Q: The target is a DUF4279 domain-containing protein from Micrococcaceae.

Target sequence: MCQTVLWAINAHSFTERFVAETASRLGVAPQDTELRIKSSRVRSSSRHFELVPNMCNCGSLVGLGPGKKPSDGLDPQTLIAWLHVLPSIAEHVSRIAILNCWSPAEAEIVPRRASGIQVSQLAEQSLRSLPGDSLLTIDYR

Starting minibinder: NSPDDRFARKIRGQARRAAGRVRALRALLFHLRRMHRIALNRIRARGGPSRAAARLLRVIERLMRETERALRRAAQ

Predicted starting complex, target first:
Amino acid sequence: MCQTVLWAINAHSFTERFVAETASRLGVAPQDTELRIKSSRVRSSSRHFELVPNMCNCGSLVGLGPGKKPSDGLDPQTLIAWLHVLPSIAEHVSRIAILNCWSPAEAEIVPRRASGIQVSQLAEQSLRSLPGDSLLTIDYR
Amino acid sequence: NSPDDRFARKIRGQARRAAGRVRALRALLFHLRRMHRIALNRIRARGGPSRAAARLLRVIERLMRETERALRRAAQ
């Protein structure tokens, strides 16, 4: 079983341009997934995806804590920059959701905790501090 | 020694620990199906498998078949 970092955005924002720009910037394309975040903070119509360079997100920046170097193939500075520029590559993005969990056993996942920040508050620590079974939403408005 | 060979060994160990437990086998099958999709997508994106990626894909597919058979036996 593996750490799973699950992402969700508005379906209208998940375009070929978003996929191509994300792949160019991060070195890995968003991969569609059957996994779904079950939360009042995430619309049921949202597109869910994973960013998996190396089969799983074990060693991800997400939930890693302070000072440790991630080993899942996603560079921290690059990932944070990508999150800041989402409005320029994904039209109508209002929110991106991030769920940190351990190897889900079924498609619908109910987070144990949920919190939100504005993109102006987003820093590397925001991802590092996201515990297991916890949802973070980042609002762009 | 490759990252894919290490992952293959990890997933084999998880399958051994799940043996004889229906809930663990169902969770394992769900996990293997996700890993299978990710492995195939990586191979497609790279224009073909490395030798290690091919070995990993075969391990995943074998474990999926074994897990499915074990679940069928448990349903009798």
């Amino acid at each position: 079983m593996c750490q799973t970092v699950l992402w969700a955005i508005n379906a209208h924002s998940f375009t070929e341009r978003f996929v191509a720009e994300t792949a160019s910037r991060l070195g890995v394309a968003p991969q569609d997934t059957e996994l779904r975040i079950k939360s009042s903070r995430v619309r049921s119509s949202s597109r869910h995806f994973e960013l998996v360079p190396n089969m799983c997100n074990c060693g991800s920046l997400v939930g890693l804590g302070p000072g440790k170097k991630p080993s899942d193939g996603l560079d921290p500075q690059t990932l944070i920059a990508w999150l800041h520029v989402l409005p320029s590559i994904a039209e109508h993005v209002s929110r991106i959701a991030i769920l940190n969990c351990w190897s889900p056993a079924e498609a619908e996942i109910v987070p144990r905790r949920a919190s939100g920040i504005q993109v102006s508050q987003l820093a590397e620590q925001s991802l590092r501090s996201l515990p297991g079974d916890s949802l973070l939403t980042i609002d762009y408005r | 020694n490759s990252p894919d060979d290490r992952f293959a060994r990890k997933i084999r160990g998880q399958a051994r620990r799940a043996a004889g437990r229906v809930r663990a086998l169902r969770a394992l099958l769900f996990h293997l199906r996700r890993m299978h999709r990710i492995a195939l997508n990586r191979i497609r994106a790279r224009g073909g498998p490395s030798r290690a990626a091919a070995r990993l894909l075969r391990v995943i597919e074998r474990l999926m078949r074994e897990t499915e058979r074990a679940l069928r036996r448990a349903a009798q």

A: All structures and binding effects here come from computational prediction, not from laboratory measurement.

Q: The first variant makes M35→I, I38→S and R42→N in the binder's second helix. All three original residues touch target M55, and I38 also meets target V52. How does it bind compared with the starting sequence?

A: It is predicted to bind far more weakly, with no reliable placement on the target. Shorter side chains may leave M55 exposed, but the mutations cannot be judged separately here.

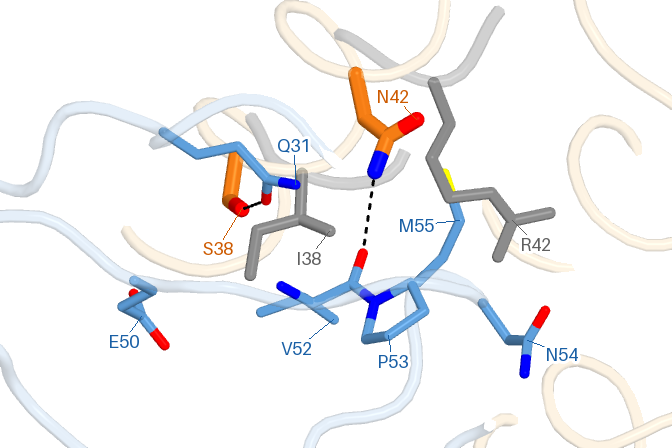
Binder mutations I38→S and R42→N near target V52 and M55, with old side chains gray, new ones orange and target residues blue. The close-ups each come from a single predicted structure, whose polar contacts are dashed; the discussion ignores those that don't recur across predictions.

Q: Do F7→V, R34→H and M35→I help or harm? Binder F7, in the first helix, rests against target C2, M55 and C56. R34 touches target L35 and forms a salt bridge with target E50, while M35 meets M55.

A: They harm predicted binding severely, and the docking becomes uncertain. Valine offers less hydrophobic surface than phenylalanine, and histidine is shorter than arginine and mostly uncharged, so several losses may add up.

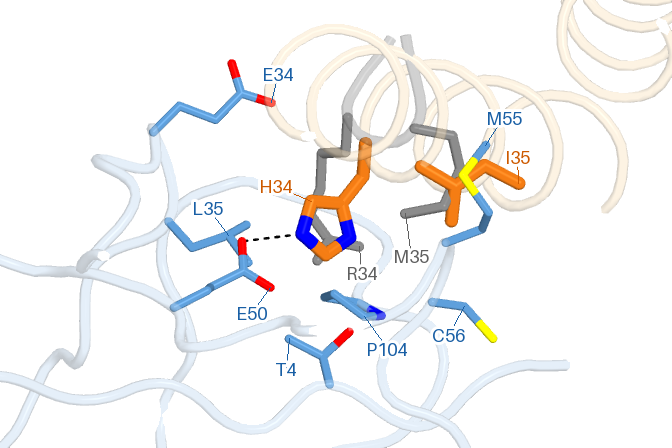
Binder R34→H and M35→I with target L35, E50 and M55.

Q: Binder A39, in the second helix, touches target M55. Does A39→L strengthen or weaken the grip?

A: Neither; the modelled grip is about the same, so the parent sequence stays. Leucine still touches M55, but binder I38 loses target V52 and binder R42 loses M55. The extra bulk may simply trade against its neighbours' contacts.

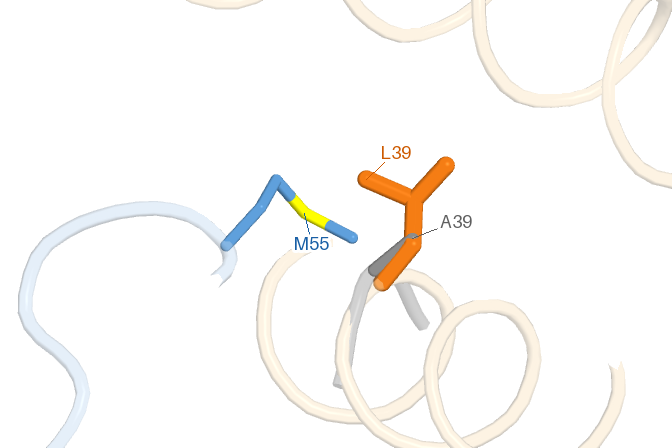
Binder A39→L beside target M55.

Q: Binder F30, in the second helix, lies against target L35 and the loop from P104 to A107. How does the F30→T variant compare with the parent sequence?

A: Its predicted binding is much weaker. Threonine keeps only P104. Binder A27 and R34 gain contacts with target A105 and T4, but binder F7, H31 and A39 each lose some contact. A small polar side chain probably cannot span the surface that the ring covers.

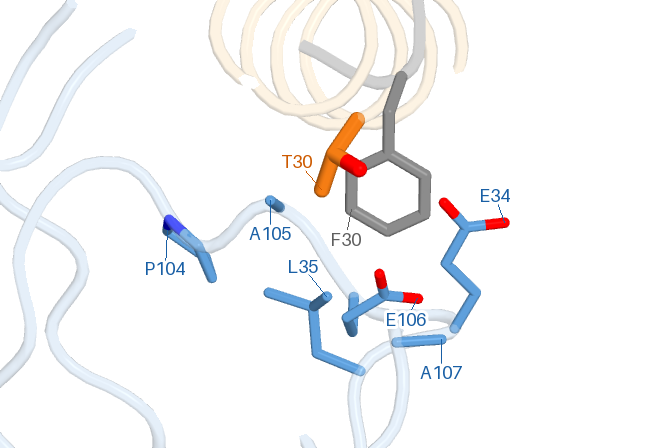
Binder F30→T with target L35 and P104 to A107.

Q: Do F30→Y, I38→V and R46→W help or harm? Binder F30 covers target L35 and the P104 loop, I38 meets target V52 and M55, and R46 grazes target P53.

A: They do heavy harm in the prediction, leaving no dependable bound structure. Tyrosine's hydroxyl may fit poorly, or valine may fall short, but neither is separated from the added tryptophan.

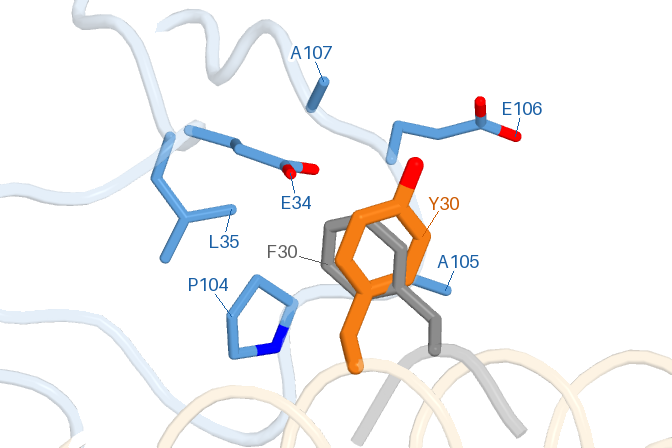
Binder F30→Y with target L35 and P104 to A107.

Q: Binder R42 lies against target M55. Does R42→V strengthen or weaken the grip?

A: It greatly weakens the predicted grip, and the binder finds no convincing position. Arginine's long stem can cover a methionine and suits a helix, whereas short, branched valine probably does both less well.

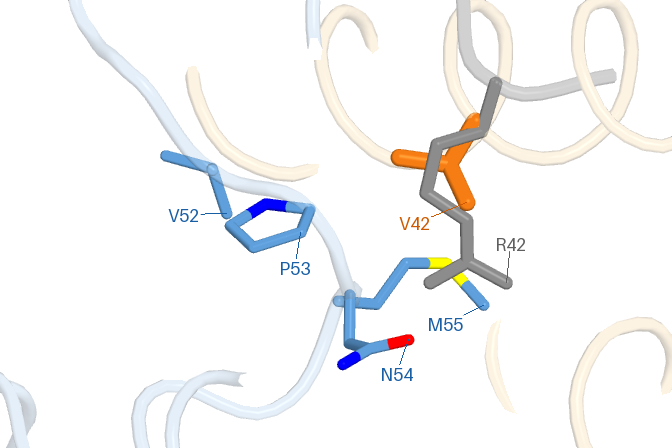
Binder R42→V with target V52 to M55.

Q: How does a variant with R34→K, I38→L and A39→L compare? Binder R34 meets target L35 and E50, I38 meets target V52 and M55, and A39 also touches M55.

A: It is expected to bind far more weakly, and its placement is unresolved. A39→L is tolerated alone, so suspicion falls on the other two mutations or the combination. Preserving charge and hydrophobicity evidently isn't enough; shape may matter too.

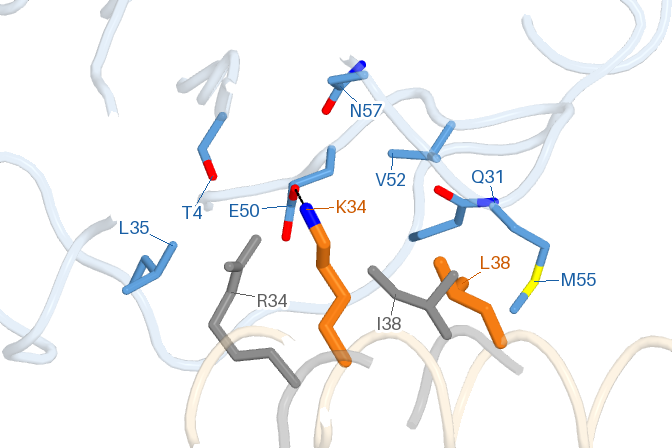
Binder R34→K and I38→L with target L35, E50, V52 and M55.

Q: Binder A27, in the second helix, only brushes target M1 and A105. Does A27→I help or harm?

A: Neither, really, in the model. Isoleucine makes fuller contact with both. Binder H31 exchanges target C2 for S103, and binder R34 gains a hydrogen bond to target T4. There seems to be room here, but filling it brings no clear benefit.

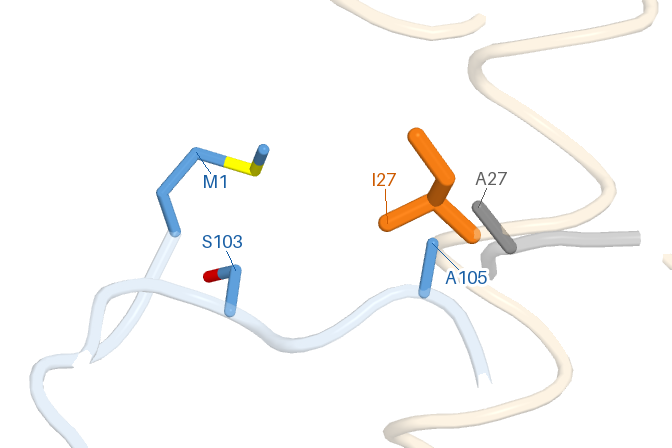
Binder A27→I with target M1, S103 and A105.

Q: Does R42→N on its own, replacing the binder arginine against target M55, strengthen or weaken the grip?

A: The computed grip is far weaker, with no trustworthy docking. This mutation alone could therefore account for the first variant's result. Like valine, asparagine is short and a poor helix former. Since A39→L loses the R42 contact without penalty, covering M55 may be only part of arginine's role.

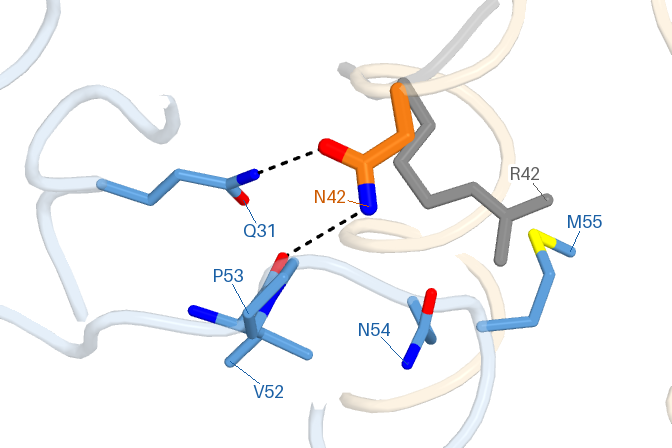
Binder R42→N with target V52 to M55.

Q: Binder I38 touches target V52 and M55, A39 touches M55, and R46 skims target P53. How does I38→W with A39→M and R46→K compare with the parent sequence?

A: Predicted binding is weaker. Tryptophan touches target V52, N54 and M55 and hydrogen-bonds to the V52 backbone; methionine keeps M55, and lysine has no lasting contact. The binder shifts, bringing its R23, R26 and A27 against target A105 or S103, while its F7 loses target C2, M55 and C56. The added bulk may lever the first helix away.

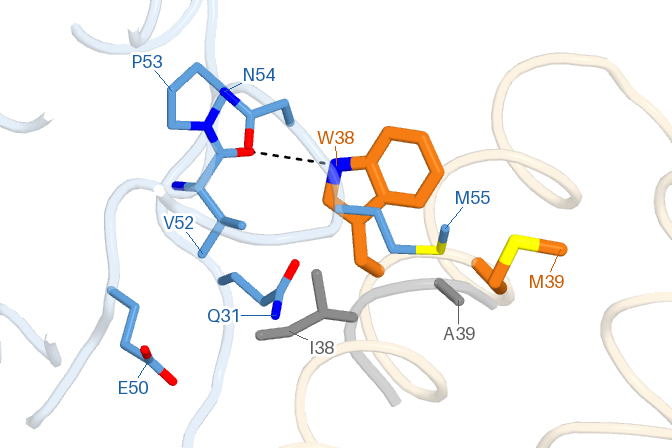
Binder I38→W and A39→M with target V52, N54 and M55.

Q: Do F7→L, R37→N and R42→W help or harm? Binder F7 meets target C2, M55 and C56, R37 forms a salt bridge with target E34, and R42 touches M55.

A: They are predicted to harm binding greatly, and no clear binding arrangement emerges. Losing R42 is a plausible cause, given the single mutations there, though the lost ring and salt bridge may contribute.

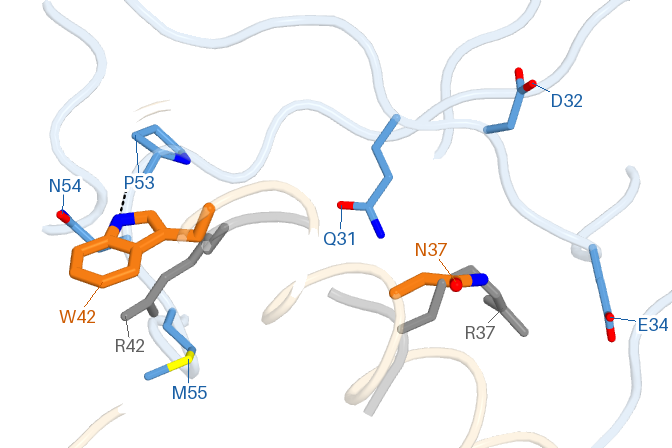
Binder R42→W and R37→N with target E34 and M55.

Q: Binder L28, in the second helix, lightly touches target M1, while A39 and R42 meet target M55. Do L28→V, A39→H and R42→T strengthen or weaken the grip?

A: They sharply weaken the modelled grip, leaving the binder's position in doubt. Threonine is another short, helix-disfavouring replacement for R42, which fits the earlier pattern without clearing the other mutations.

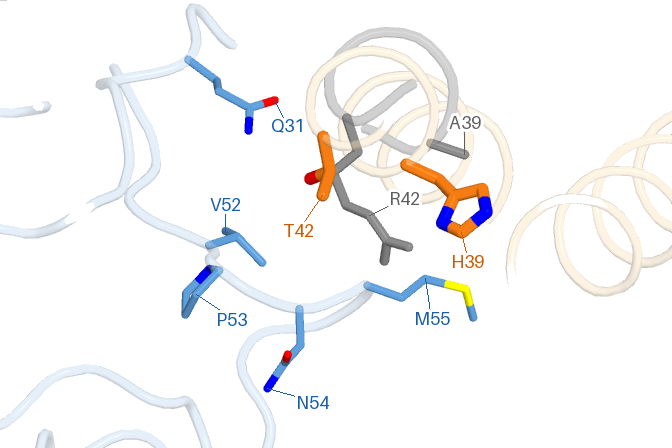
Binder R42→T and A39→H with target P53, N54 and M55.

Q: How does the variant with Q14→L, R37→N and A39→D bind? Binder Q14, in the first helix, touches target M1 and hydrogen-bonds to its backbone. R37 pairs with target E34, and A39 touches target M55.

A: More weakly than the parent sequence, by prediction. Leucine keeps M1 but cannot make the hydrogen bond, asparagine gives up the salt bridge and just grazes target Q31, and aspartate sets a charge against M55. Binder F30 gains target E34, while binder H31 loses M1. Any of these changes could contribute.

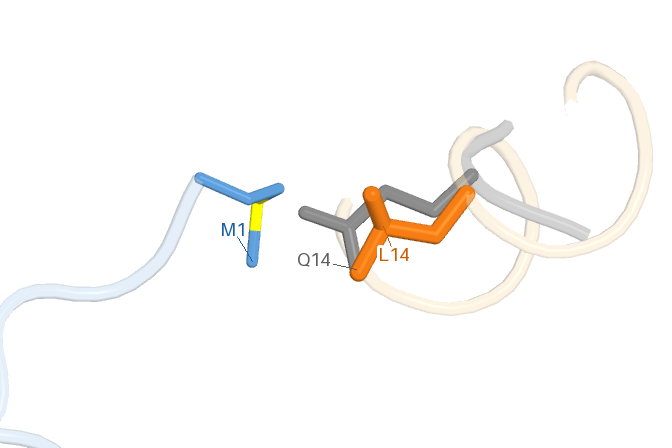
Binder Q14→L beside target M1.

Q: Binder K10, in the first helix, makes glancing contact with target M1, C2 and C58. Does K10→D help or harm?

A: It harms predicted binding. Aspartate makes no persistent target contact. Even lysine's light touch may be useful, or the negative charge and lower helix propensity may be the cost.

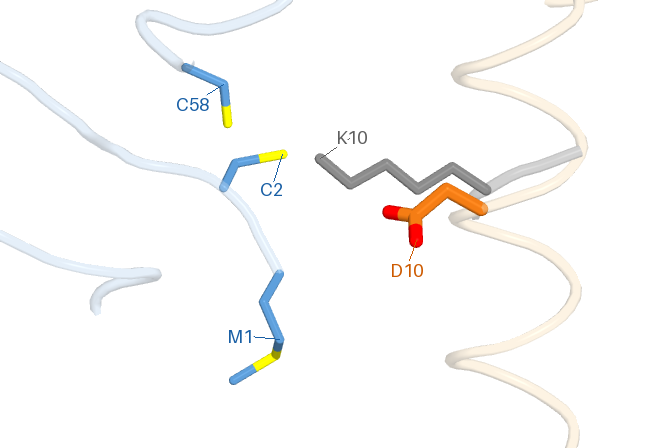
Binder K10→D with target M1, C2 and C58.

Q: Does A27→Y, at the binder alanine that brushes target M1 and A105, strengthen or weaken the grip?

A: The expected grip is much weaker, and the model cannot place the binder with confidence. Because isoleucine fits, the likely problem is that a long, rigid ring exceeds the available space.

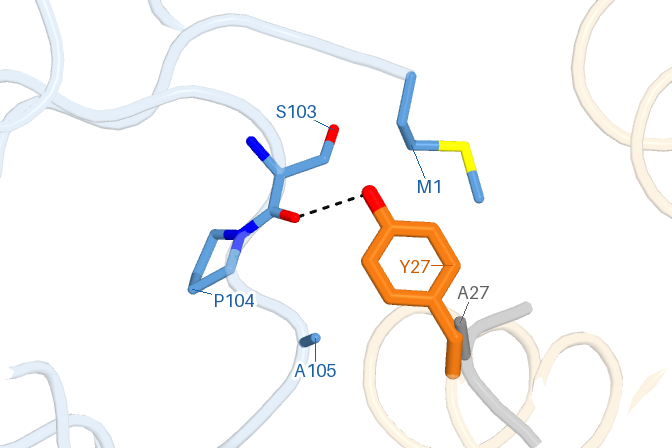
Binder A27→Y with target M1 and S103 to A105.

Q: Binder H31, in the second helix, sits against target M1 and C2. How does the H31→W variant compare?

A: It is predicted to bind more weakly. Tryptophan keeps both and adds target S103, and binder K10 moves closer against C2. These contacts don't explain the decline; the smaller, more polar histidine may simply fit better.

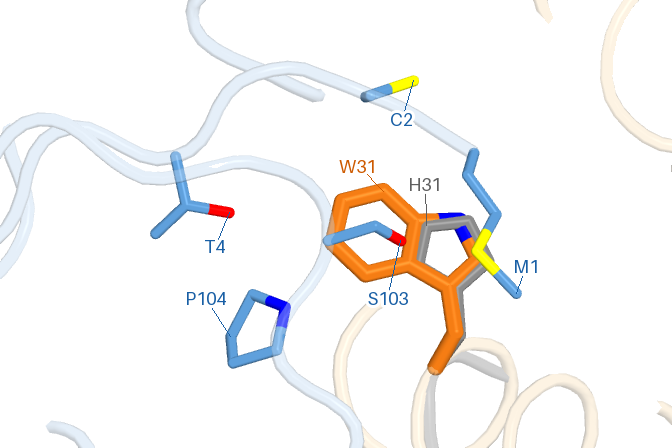
Binder H31→W with target M1, C2 and S103.

Q: Binder M35 rests against target M55. Does M35→K help or harm?

A: It helps predicted binding, and this variant becomes the parent sequence. Lysine keeps the side-on contact and adds a hydrogen bond to the M55 backbone, although binder A39 loses M55. Its flexible stem probably stands in for methionine while its amine reaches a carbonyl oxygen, something the isoleucine tried earlier cannot do.

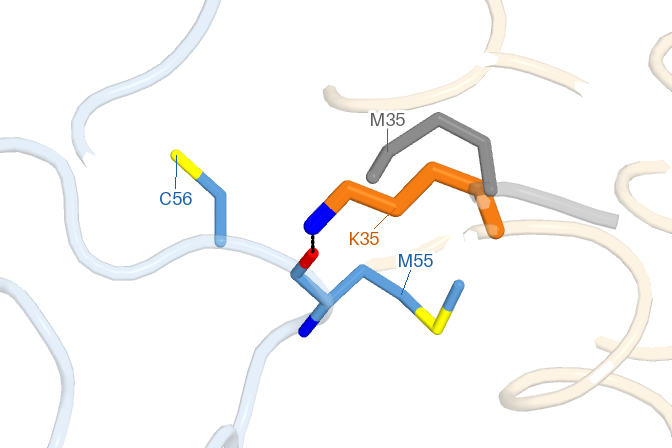
Binder M35→K with target M55 and C56.

Q: In the new parent sequence, binder L28 lies against target M1. Does L28→F strengthen or weaken the grip?

A: Neither; the computed grip is essentially unchanged, and the mutation isn't kept. Phenylalanine also touches M1, suggesting that either hydrophobic side chain serves.

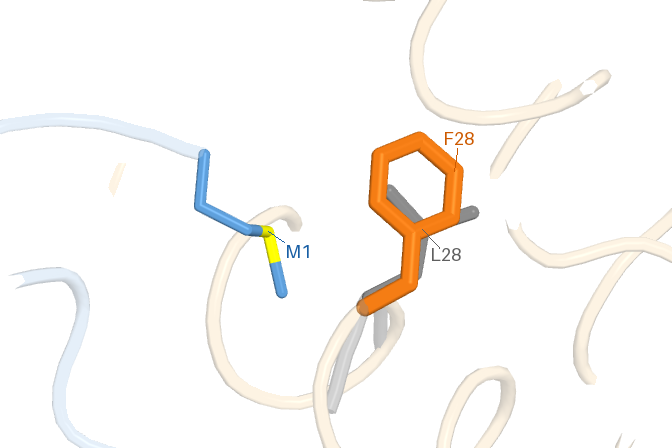
Binder L28→F beside target M1.

Q: How does a variant with R9→A, L25→E and L28→F compare with the parent sequence? Binder R9 in the first helix and L25 in the second have no lasting target contact, while L28 meets target M1.

A: It is predicted to bind more tightly, and all three mutations are kept. Phenylalanine touches M1, while alanine and glutamate stay clear of the target, so the contacts don't explain the gain. As L28→F alone is neutral, the other mutations or the combination probably matter, perhaps by stabilizing the helices or tempering the binder's positive charge.

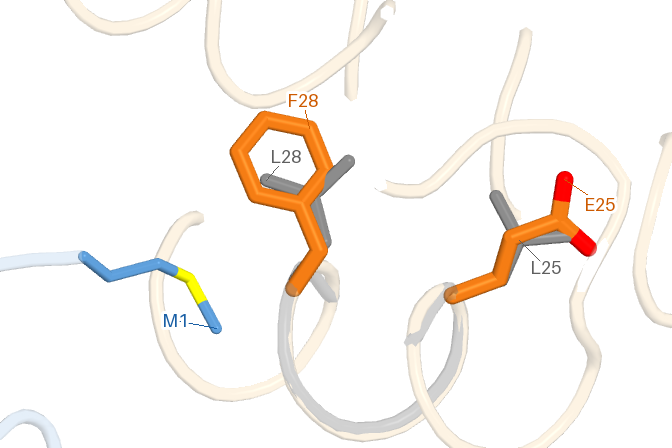
Binder L28→F and L25→E, with target M1.

Q: Which design is best overall?

A: That last variant, carrying R9→A, L25→E, L28→F and M35→K. Its predicted binding is far better than the starting design's, and its interface is modelled with confidence.

Final sequence: NSPDDRFAAKIRGQARRAAGRVRAERAFLFHLRRKHRIALNRIRARGGPSRAAARLLRVIERLMRETERALRRAAQ

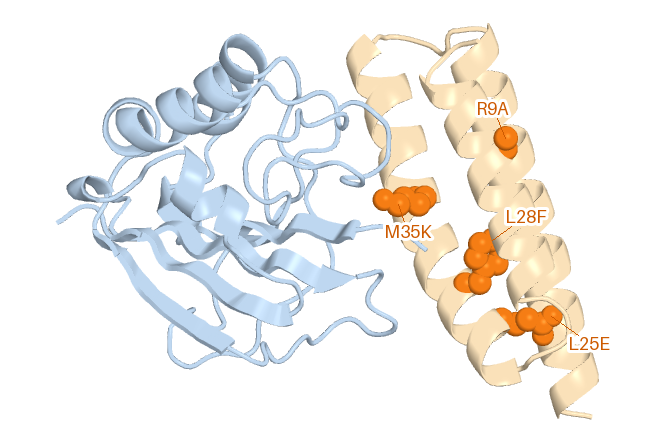
The final complex, with the target pale blue, the binder pale orange and side chains that differ from the start as orange spheres.

Q: What does this target want from a binder?

A: The predictions favor nonpolar cover over the target's loops, edged with polar contacts. Around target M55, that means binder F7, I38 and L56, long helix-friendly R42, and K35 bonding to the backbone. Binder F30 supplies a broad ring against target L35 and the P104 loop. Near target M1, they favor hydrogen-bonding Q14, leucine or phenylalanine at binder position 28, and compact H31, which in the final design bonds to target S103.

Binder R34 and R37 pair with target E50 and E34, while binder P3 touches target N54 and binder N41 hydrogen-bonds to target Q31. Support is firmest for F30, K35 and R42; F7, Q14, R34, R37 and I38 change only alongside other mutations, and P3, N41 and L56 never change.

In the binder, the predictions argue against short side chains at 30 and 42, large rings at 27 and 31, and aspartate at 10. They also suggest exploring positions away from the interface, since added contact alone doesn't reliably improve modelled binding.